An isoleucine in a strand of the H/ACA RNA-protein complex protein Gar1, from Fervidicoccus fontis, marked the centre of the site, where a helix and a loop of a 90-residue minibinder met. Nothing here was measured: the structures and all effects on binding came from computational prediction.

Target sequence: MVKVLLKKLGVIEKVATNNLLLVKITDSKNIPNIGNRVLLPDFRGFGKVMDVIGNVNNPYAVIKPFKKEEDLSKYIGQVLLVDERTFTSRKKK

Starting binder: EEEILKFIEKNEEKVAELVVKYLKEGKEEEANEFRVLFIEIFEKYPKKALLIKNIYKEMKKILKEEGMEGKYNMSPKFLEKVEKEIEKLQ

Structure prediction before any mutation:
Amino acid sequence: MVKVLLKKLGVIEKVATNNLLLVKITDSKNIPNIGNRVLLPDFRGFGKVMDVIGNVNNPYAVIKPFKKEEDLSKYIGQVLLVDERTFTSRKKK
Amino acid sequence: EEEILKFIEKNEEKVAELVVKYLKEGKEEEANEFRVLFIEIFEKYPKKALLIKNIYKEMKKILKEEGMEGKYNMSPKFLEKVEKEIEKLQ
Repeated sequence: MVKVLLKKLGVIEKVATNNLLLVKITDSKNIPNIGNRVLLPDFRGFGKVMDVIGNVNNPYAVIKPFKKEEDLSKYIGQVLLVDERTFTSRKKK
Repeated sequence: EEEILKFIEKNEEKVAELVVKYLKEGKEEEANEFRVLFIEIFEKYPKKALLIKNIYKEMKKILKEEGMEGKYNMSPKFLEKVEKEIEKLQ
């Protein structure tokens, strides 16, 4: 059975340099890990978490979309989900 | 873009000071722009891993001196990736 833990990550607030996005994290107590996959609300894969920055009480996730686009501003205001399932902690024994 | 990297390379300490200054002034947007830039530089230029490490080291030093230690995410997992790249360059 595949365990999938999708949670609301937050809202895309700003387009940053070179196809990176800043997402204001909704729940500051539930910080995503680097590499976690993020999805659109219709569950399409959108990108991955590159880092978490900012004030510990008002954190932002830095997201790199899988698809390189010329204008990411159309995504401002979009809610993203994060997949908290982790498979990469130990790949082979 | 190339010119920005050259400026940062020559001014590691000043760049760190500027980011912390923005944080002190409550200008989180400006500080976050630099934080994203550091991620992008490392992604494009893994050979610049030492530059990135030095900037974060200086930012942490200044934050500690200012009594602001622990108030901001200083990217421990990102820095682990930076350290691995430094090991490859040596």

That isoleucine was the target's I53. The binder's third helix lay across it and the neighbouring strands, its loop followed target residues V52 to V56, and its fifth helix reached the target's I34. Each step applied one or more swaps to the incumbent, the best design so far. Swaps always refer to binder residues.

The first step combined E29H, E43Q and F78L. E29 had formed a salt bridge with the target's K14, E43 had rested on M50, and F78 on D51. The variant was a far poorer predicted binder. It had no reliable placement on the target, so the loss could not be traced to a particular contact.

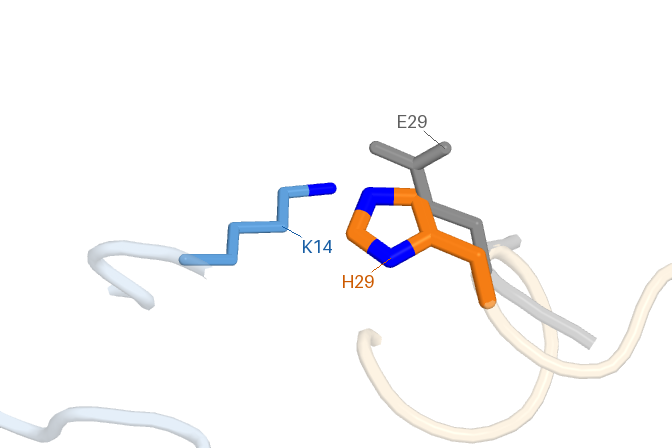
E29H beside target K14, overlaid on the earlier pose, with the old side chain gray, the new one orange and the target blue. These views use one predicted model apiece and draw its polar contacts as dashes; the discussion ignores those that don't recur across predictions.

R35H, E40Q and S75Y came next. R35 had lain against the target's I53, E40 had touched T17 and hydrogen-bonded to N18, and loop residue S75 had hydrogen-bonded to D51. The predicted effect was strongly negative. No dependable pose emerged; tyrosine may have been too large for the serine's place, though it was not tested alone.

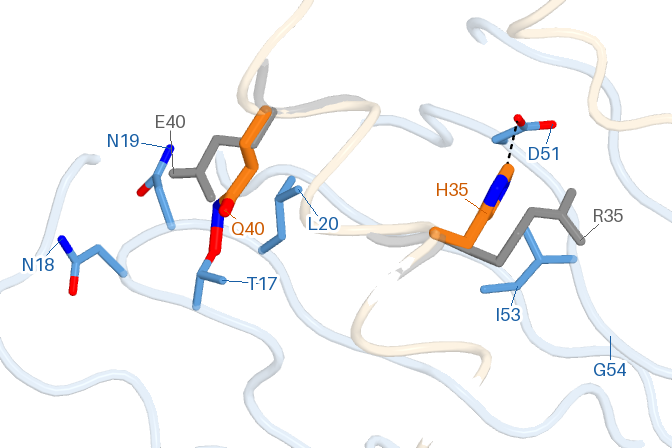
E40Q and R35H with target T17, N18, D51 and I53.

I39V shortened a third-helix side chain that had touched the target's D51 and V62. It was predicted to be harmless, without any gain, and was not kept. Valine held D51 but lost V62, suggesting that this contact was dispensable.

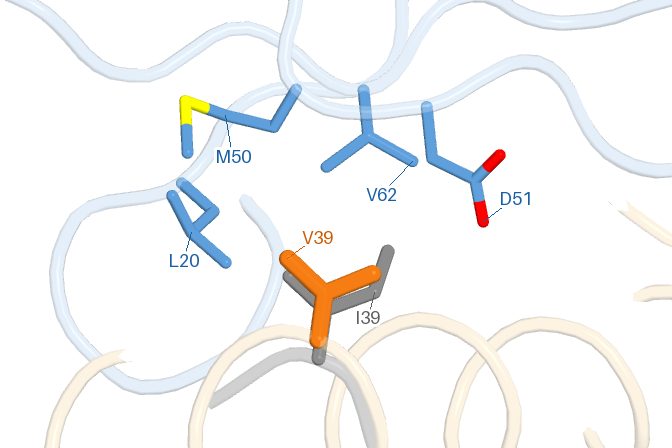
I39V near target L20, M50, D51 and V62.

The fourth step made E28R, E40K and N73D. E28 had grazed the target's N55 and Y60, and E40 had met T17 and N18. N73 had rested on V52 and I53 and hydrogen-bonded to the backbone of G54. The set was predicted to impair binding severely. The pose became uncertain, perhaps because aspartate lacks asparagine's side-chain hydrogen-bond donor, or because of the two charge reversals.

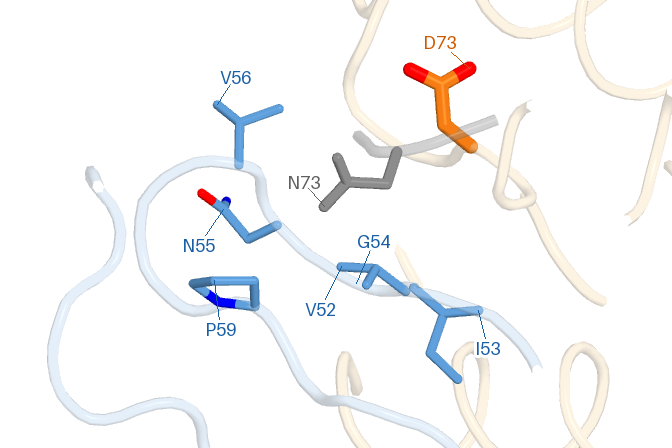
N73D overlaid on the earlier pose, beside target V52 to V56.

E29D, I39V and E43I altered the residues that had faced the target's K14, D51 and V62, and M50, respectively. Predicted binding was essentially unchanged, and the incumbent stayed. D29 made no lasting contact, V39 kept D51, and I43 touched M50 and K64. The salt bridge from position 29 therefore seemed optional, possibly because the binder's E33 also paired with K14.

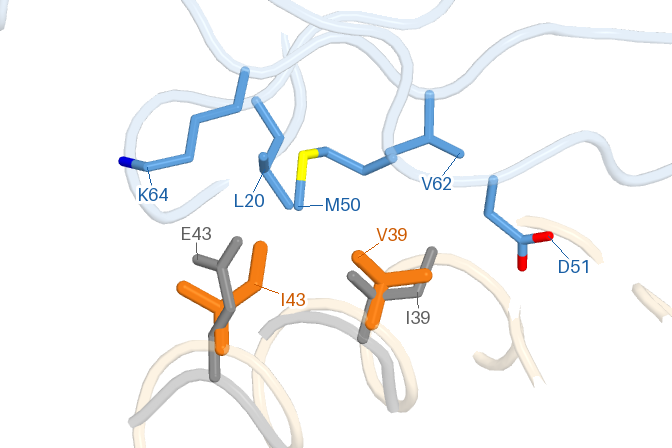
I39V and E43I with target M50, D51, V62 and K64.

V36Y enlarged a third-helix residue nestled among the target's A16, L20, L22 and V62. This single swap was predicted to be very harmful. The binder no longer docked convincingly, most likely because a hydrophobic hollow that suited valine had no room for an aromatic ring.

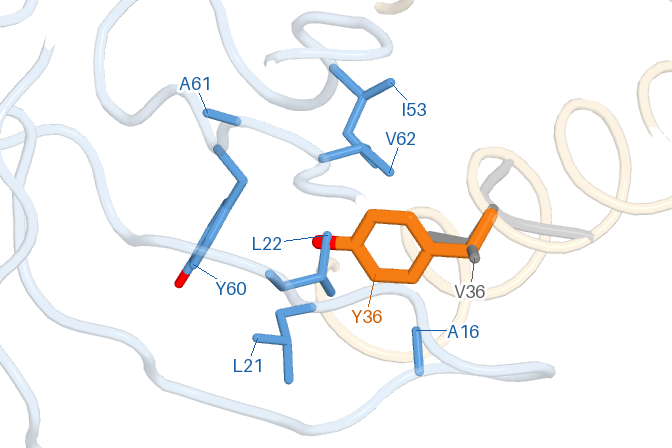
V36Y overlaid on the earlier pose, among target A16, L22, I53 and V62.

In the seventh step, E28I, R35E and Y72M replaced a glancing contact with the target's N55 and Y60, the arginine on I53, and a loop tyrosine lying on G54 and N55. A much poorer predicted binder resulted. Its position was unresolved, but a glutamate at 35 could plausibly have been repelled by the target's nearby D51.

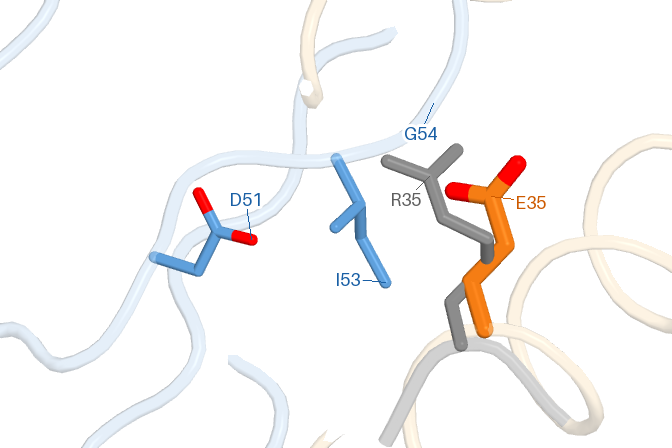
R35E beside target D51, I53 and G54.

N73L and K77F changed the asparagine bonded to the target's G54 and the fifth-helix lysine that had leaned on I34. Together they were predicted to impair binding greatly. No trustworthy complex was obtained. Leucine cannot hydrogen-bond through its side chain, a possible cause that could not be separated from the new phenylalanine.

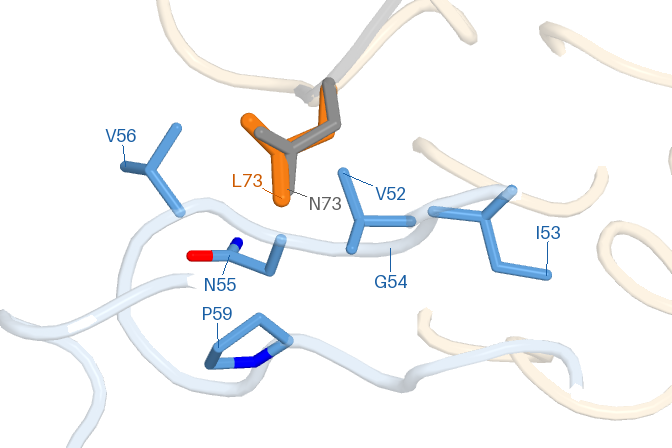
N73L along target V52 to V56.

R35K was then paired with G70N; the arginine had covered the target's I53, and the loop glycine had only brushed V56. The predicted effect was large and negative, with no settled pose. Lysine kept the charge but not arginine's flat guanidinium group, and the loop may also have needed glycine's backbone freedom.

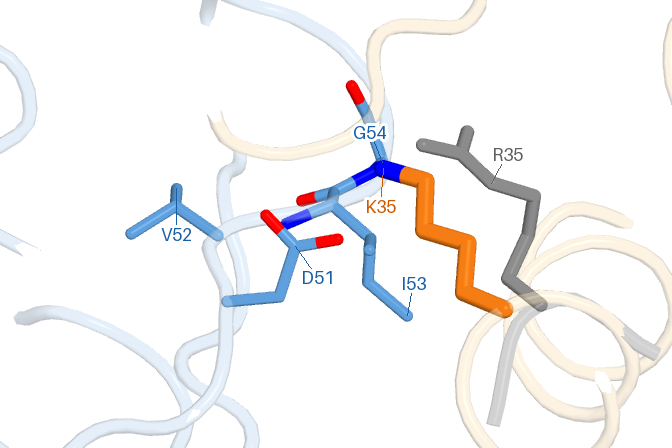
R35K overlaid on the earlier pose, next to target D51 to G54.

The tenth step joined R35K with I39T and E43Q, along the helix face that had met the target's I53, D51, V62 and M50. These swaps were predicted to be very harmful, and the docking was again unreliable. Every variant lacking R35 had fared badly, which suggested a need for arginine, although each carried other swaps, here including a polar threonine near hydrophobic target residues.

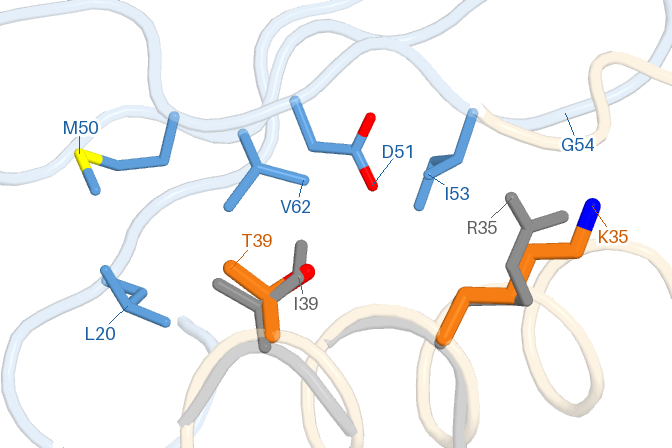
I39T and R35K with target M50, D51, I53 and V62.

E28Q, E29Y and Y72T removed the acids near the target's N55 and K14, along with the ring on G54 and N55. This too was a far poorer predicted binder. Without a credible pose the cause stayed open, though threonine could hardly have covered as much of the target's loop as tyrosine.

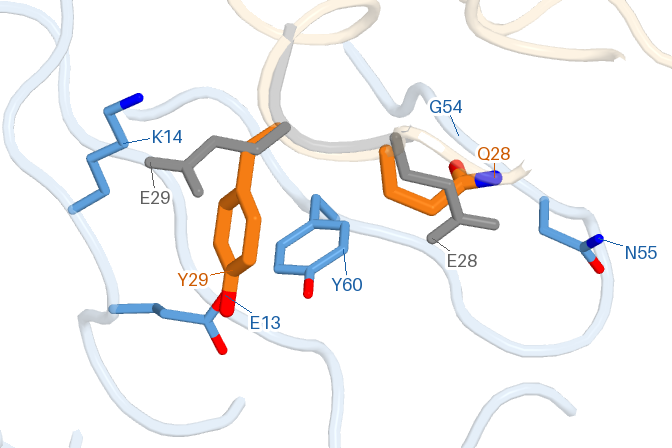
E29Y and E28Q overlaid on the earlier pose, near target K14, N55 and Y60.

V36I, S75Y and F78Y added bulk in the hollow by the target's L20 and L22 and at two positions that had contacted D51. They were predicted to impair binding, though less drastically than the preceding set. The placement was doubtful, and crowding at either spot could have been responsible.

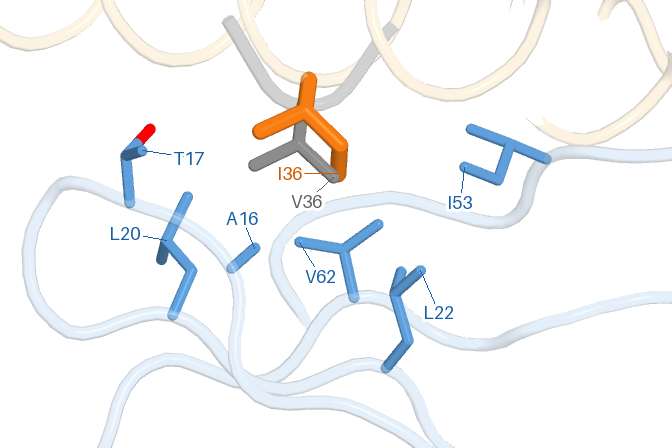
V36I among target A16, L20, L22 and V62.

Step thirteen made E29Q and E43D, at the glutamates that had paired with the target's K14 and rested on M50. The variant was a better predicted binder and became the incumbent. Q29 scarcely reached K14, while D43 kept M50 and gained a salt bridge with K64. The shorter acid probably placed its charge better, although the two swaps were not separated.

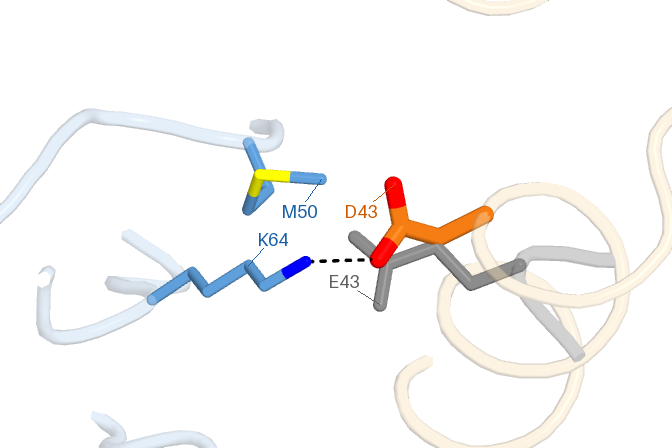
E43D with target M50 and K64.

D43R reversed the charge of the residue that had bridged to the target's K64 and touched M50. The predicted effect was sharply negative. No firm pose remained. Since glutamate, aspartate and isoleucine had all been accommodated here, repulsion from K64 or arginine's size was a likelier cause than the lost bridge alone.

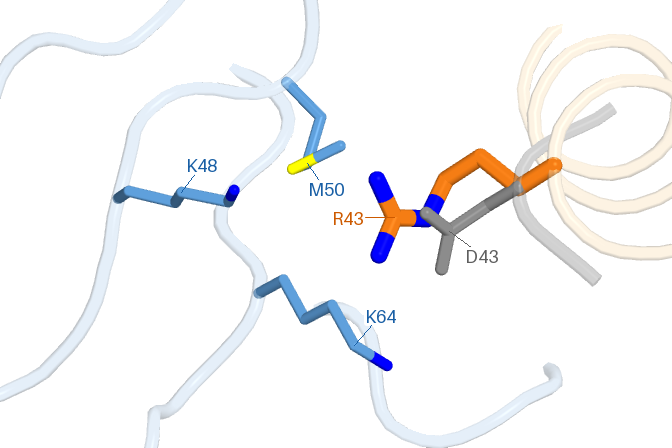
D43R near target K48, M50 and K64.

K77Q replaced the lysine that had leaned on the target's I34. It was predicted to improve binding and was carried forward. Glutamine touched N33 and I34 and hydrogen-bonded to N33 and the backbone of I34, while the binder's K81 also settled against I34. An amide, able both to donate and to accept hydrogen bonds, apparently suited this loop better than a charged amine.

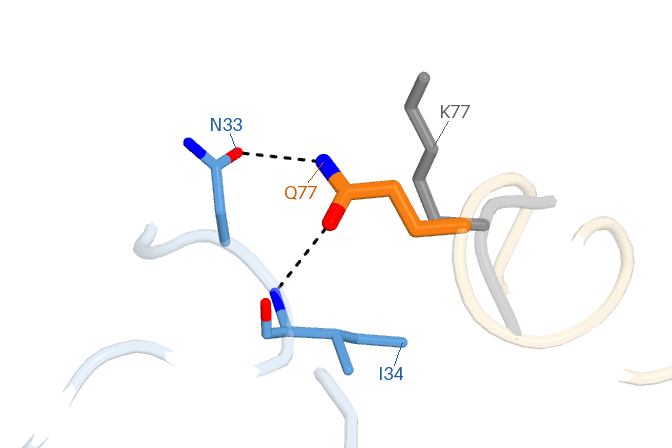
K77Q against target N33 and I34.

E1M, I39V and K44L followed. Neither E1 nor K44 had made a lasting contact, whereas I39 in this incumbent had touched the target's M50, D51 and V62. The combination was predicted to be helpful and was adopted. V39 exchanged V62 for L20, D43 now also packed against K64, and M1 and L44 stayed clear of the target. Because I39V alone had earlier been neutral, the contacts did not fully explain the gain.

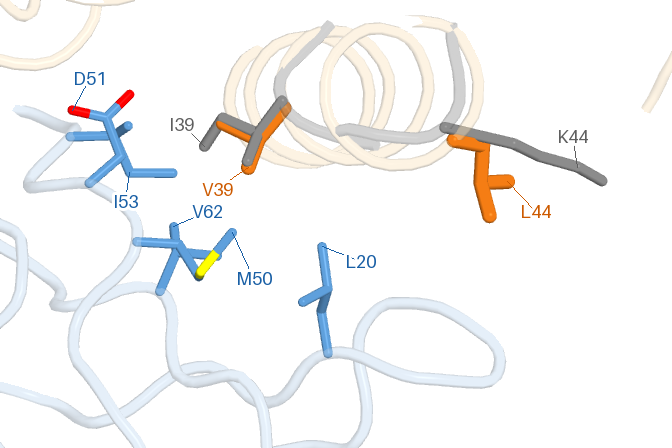
I39V and K44L with target L20, M50, D51 and V62.

E40I and Y72F stripped polar groups from residues that by then had rested on the target's T17 and N55, respectively. The pair was predicted to be very harmful and left no well-defined pose. Both polar surroundings may have disfavoured purely hydrophobic partners, but neither swap was isolated.

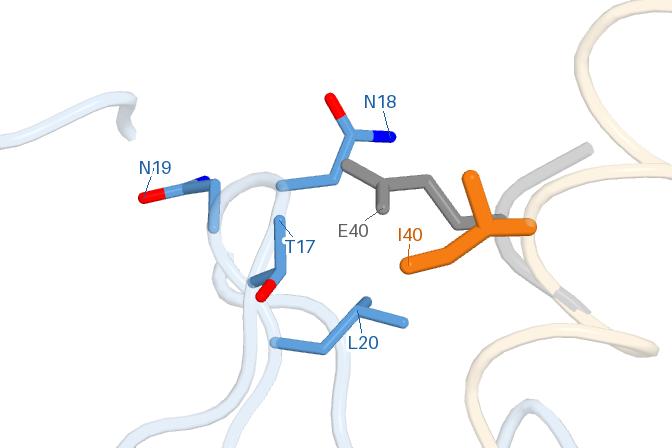
E40I beside target T17, N18, N19 and L20.

The best design was thus the incumbent from step sixteen, carrying E1M, E29Q, I39V, E43D, K44L and K77Q. It was a far better predicted binder than the start, and its interface was modelled with confidence.

Final binder: MEEILKFIEKNEEKVAELVVKYLKEGKEQEANEFRVLFVEIFDLYPKKALLIKNIYKEMKKILKEEGMEGKYNMSPQFLEKVEKEIEKLQ

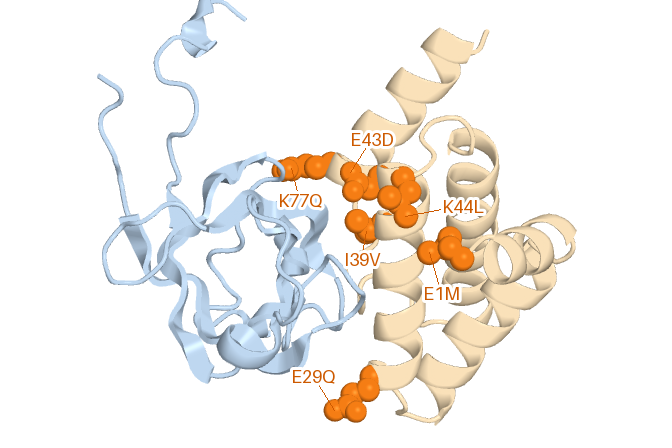
The whole final complex, with the target pale blue, the binder pale orange and the changed side chains as orange spheres.

Overall, the predictions favoured a small hydrophobic residue at binder position 36, in the hollow formed by the target's A16, L20, L22 and V62, with valine or isoleucine at 39. They favoured aspartate at 43 facing K64 and glutamine at 77 bonding to N33 and I34. Position 29 did not need an acid in designs that kept E33 to pair with K14.

The best design also retained R35 on the target's I53, E40 on T17, Y72 on N55, N73 bonded to G54, and S75 and F78 on D51. Swaps at these positions always accompanied predicted losses, but only in combinations, so the case for keeping each was weaker. The clearest things to avoid were a large aromatic residue at 36 and arginine at 43, opposite the target's lysine.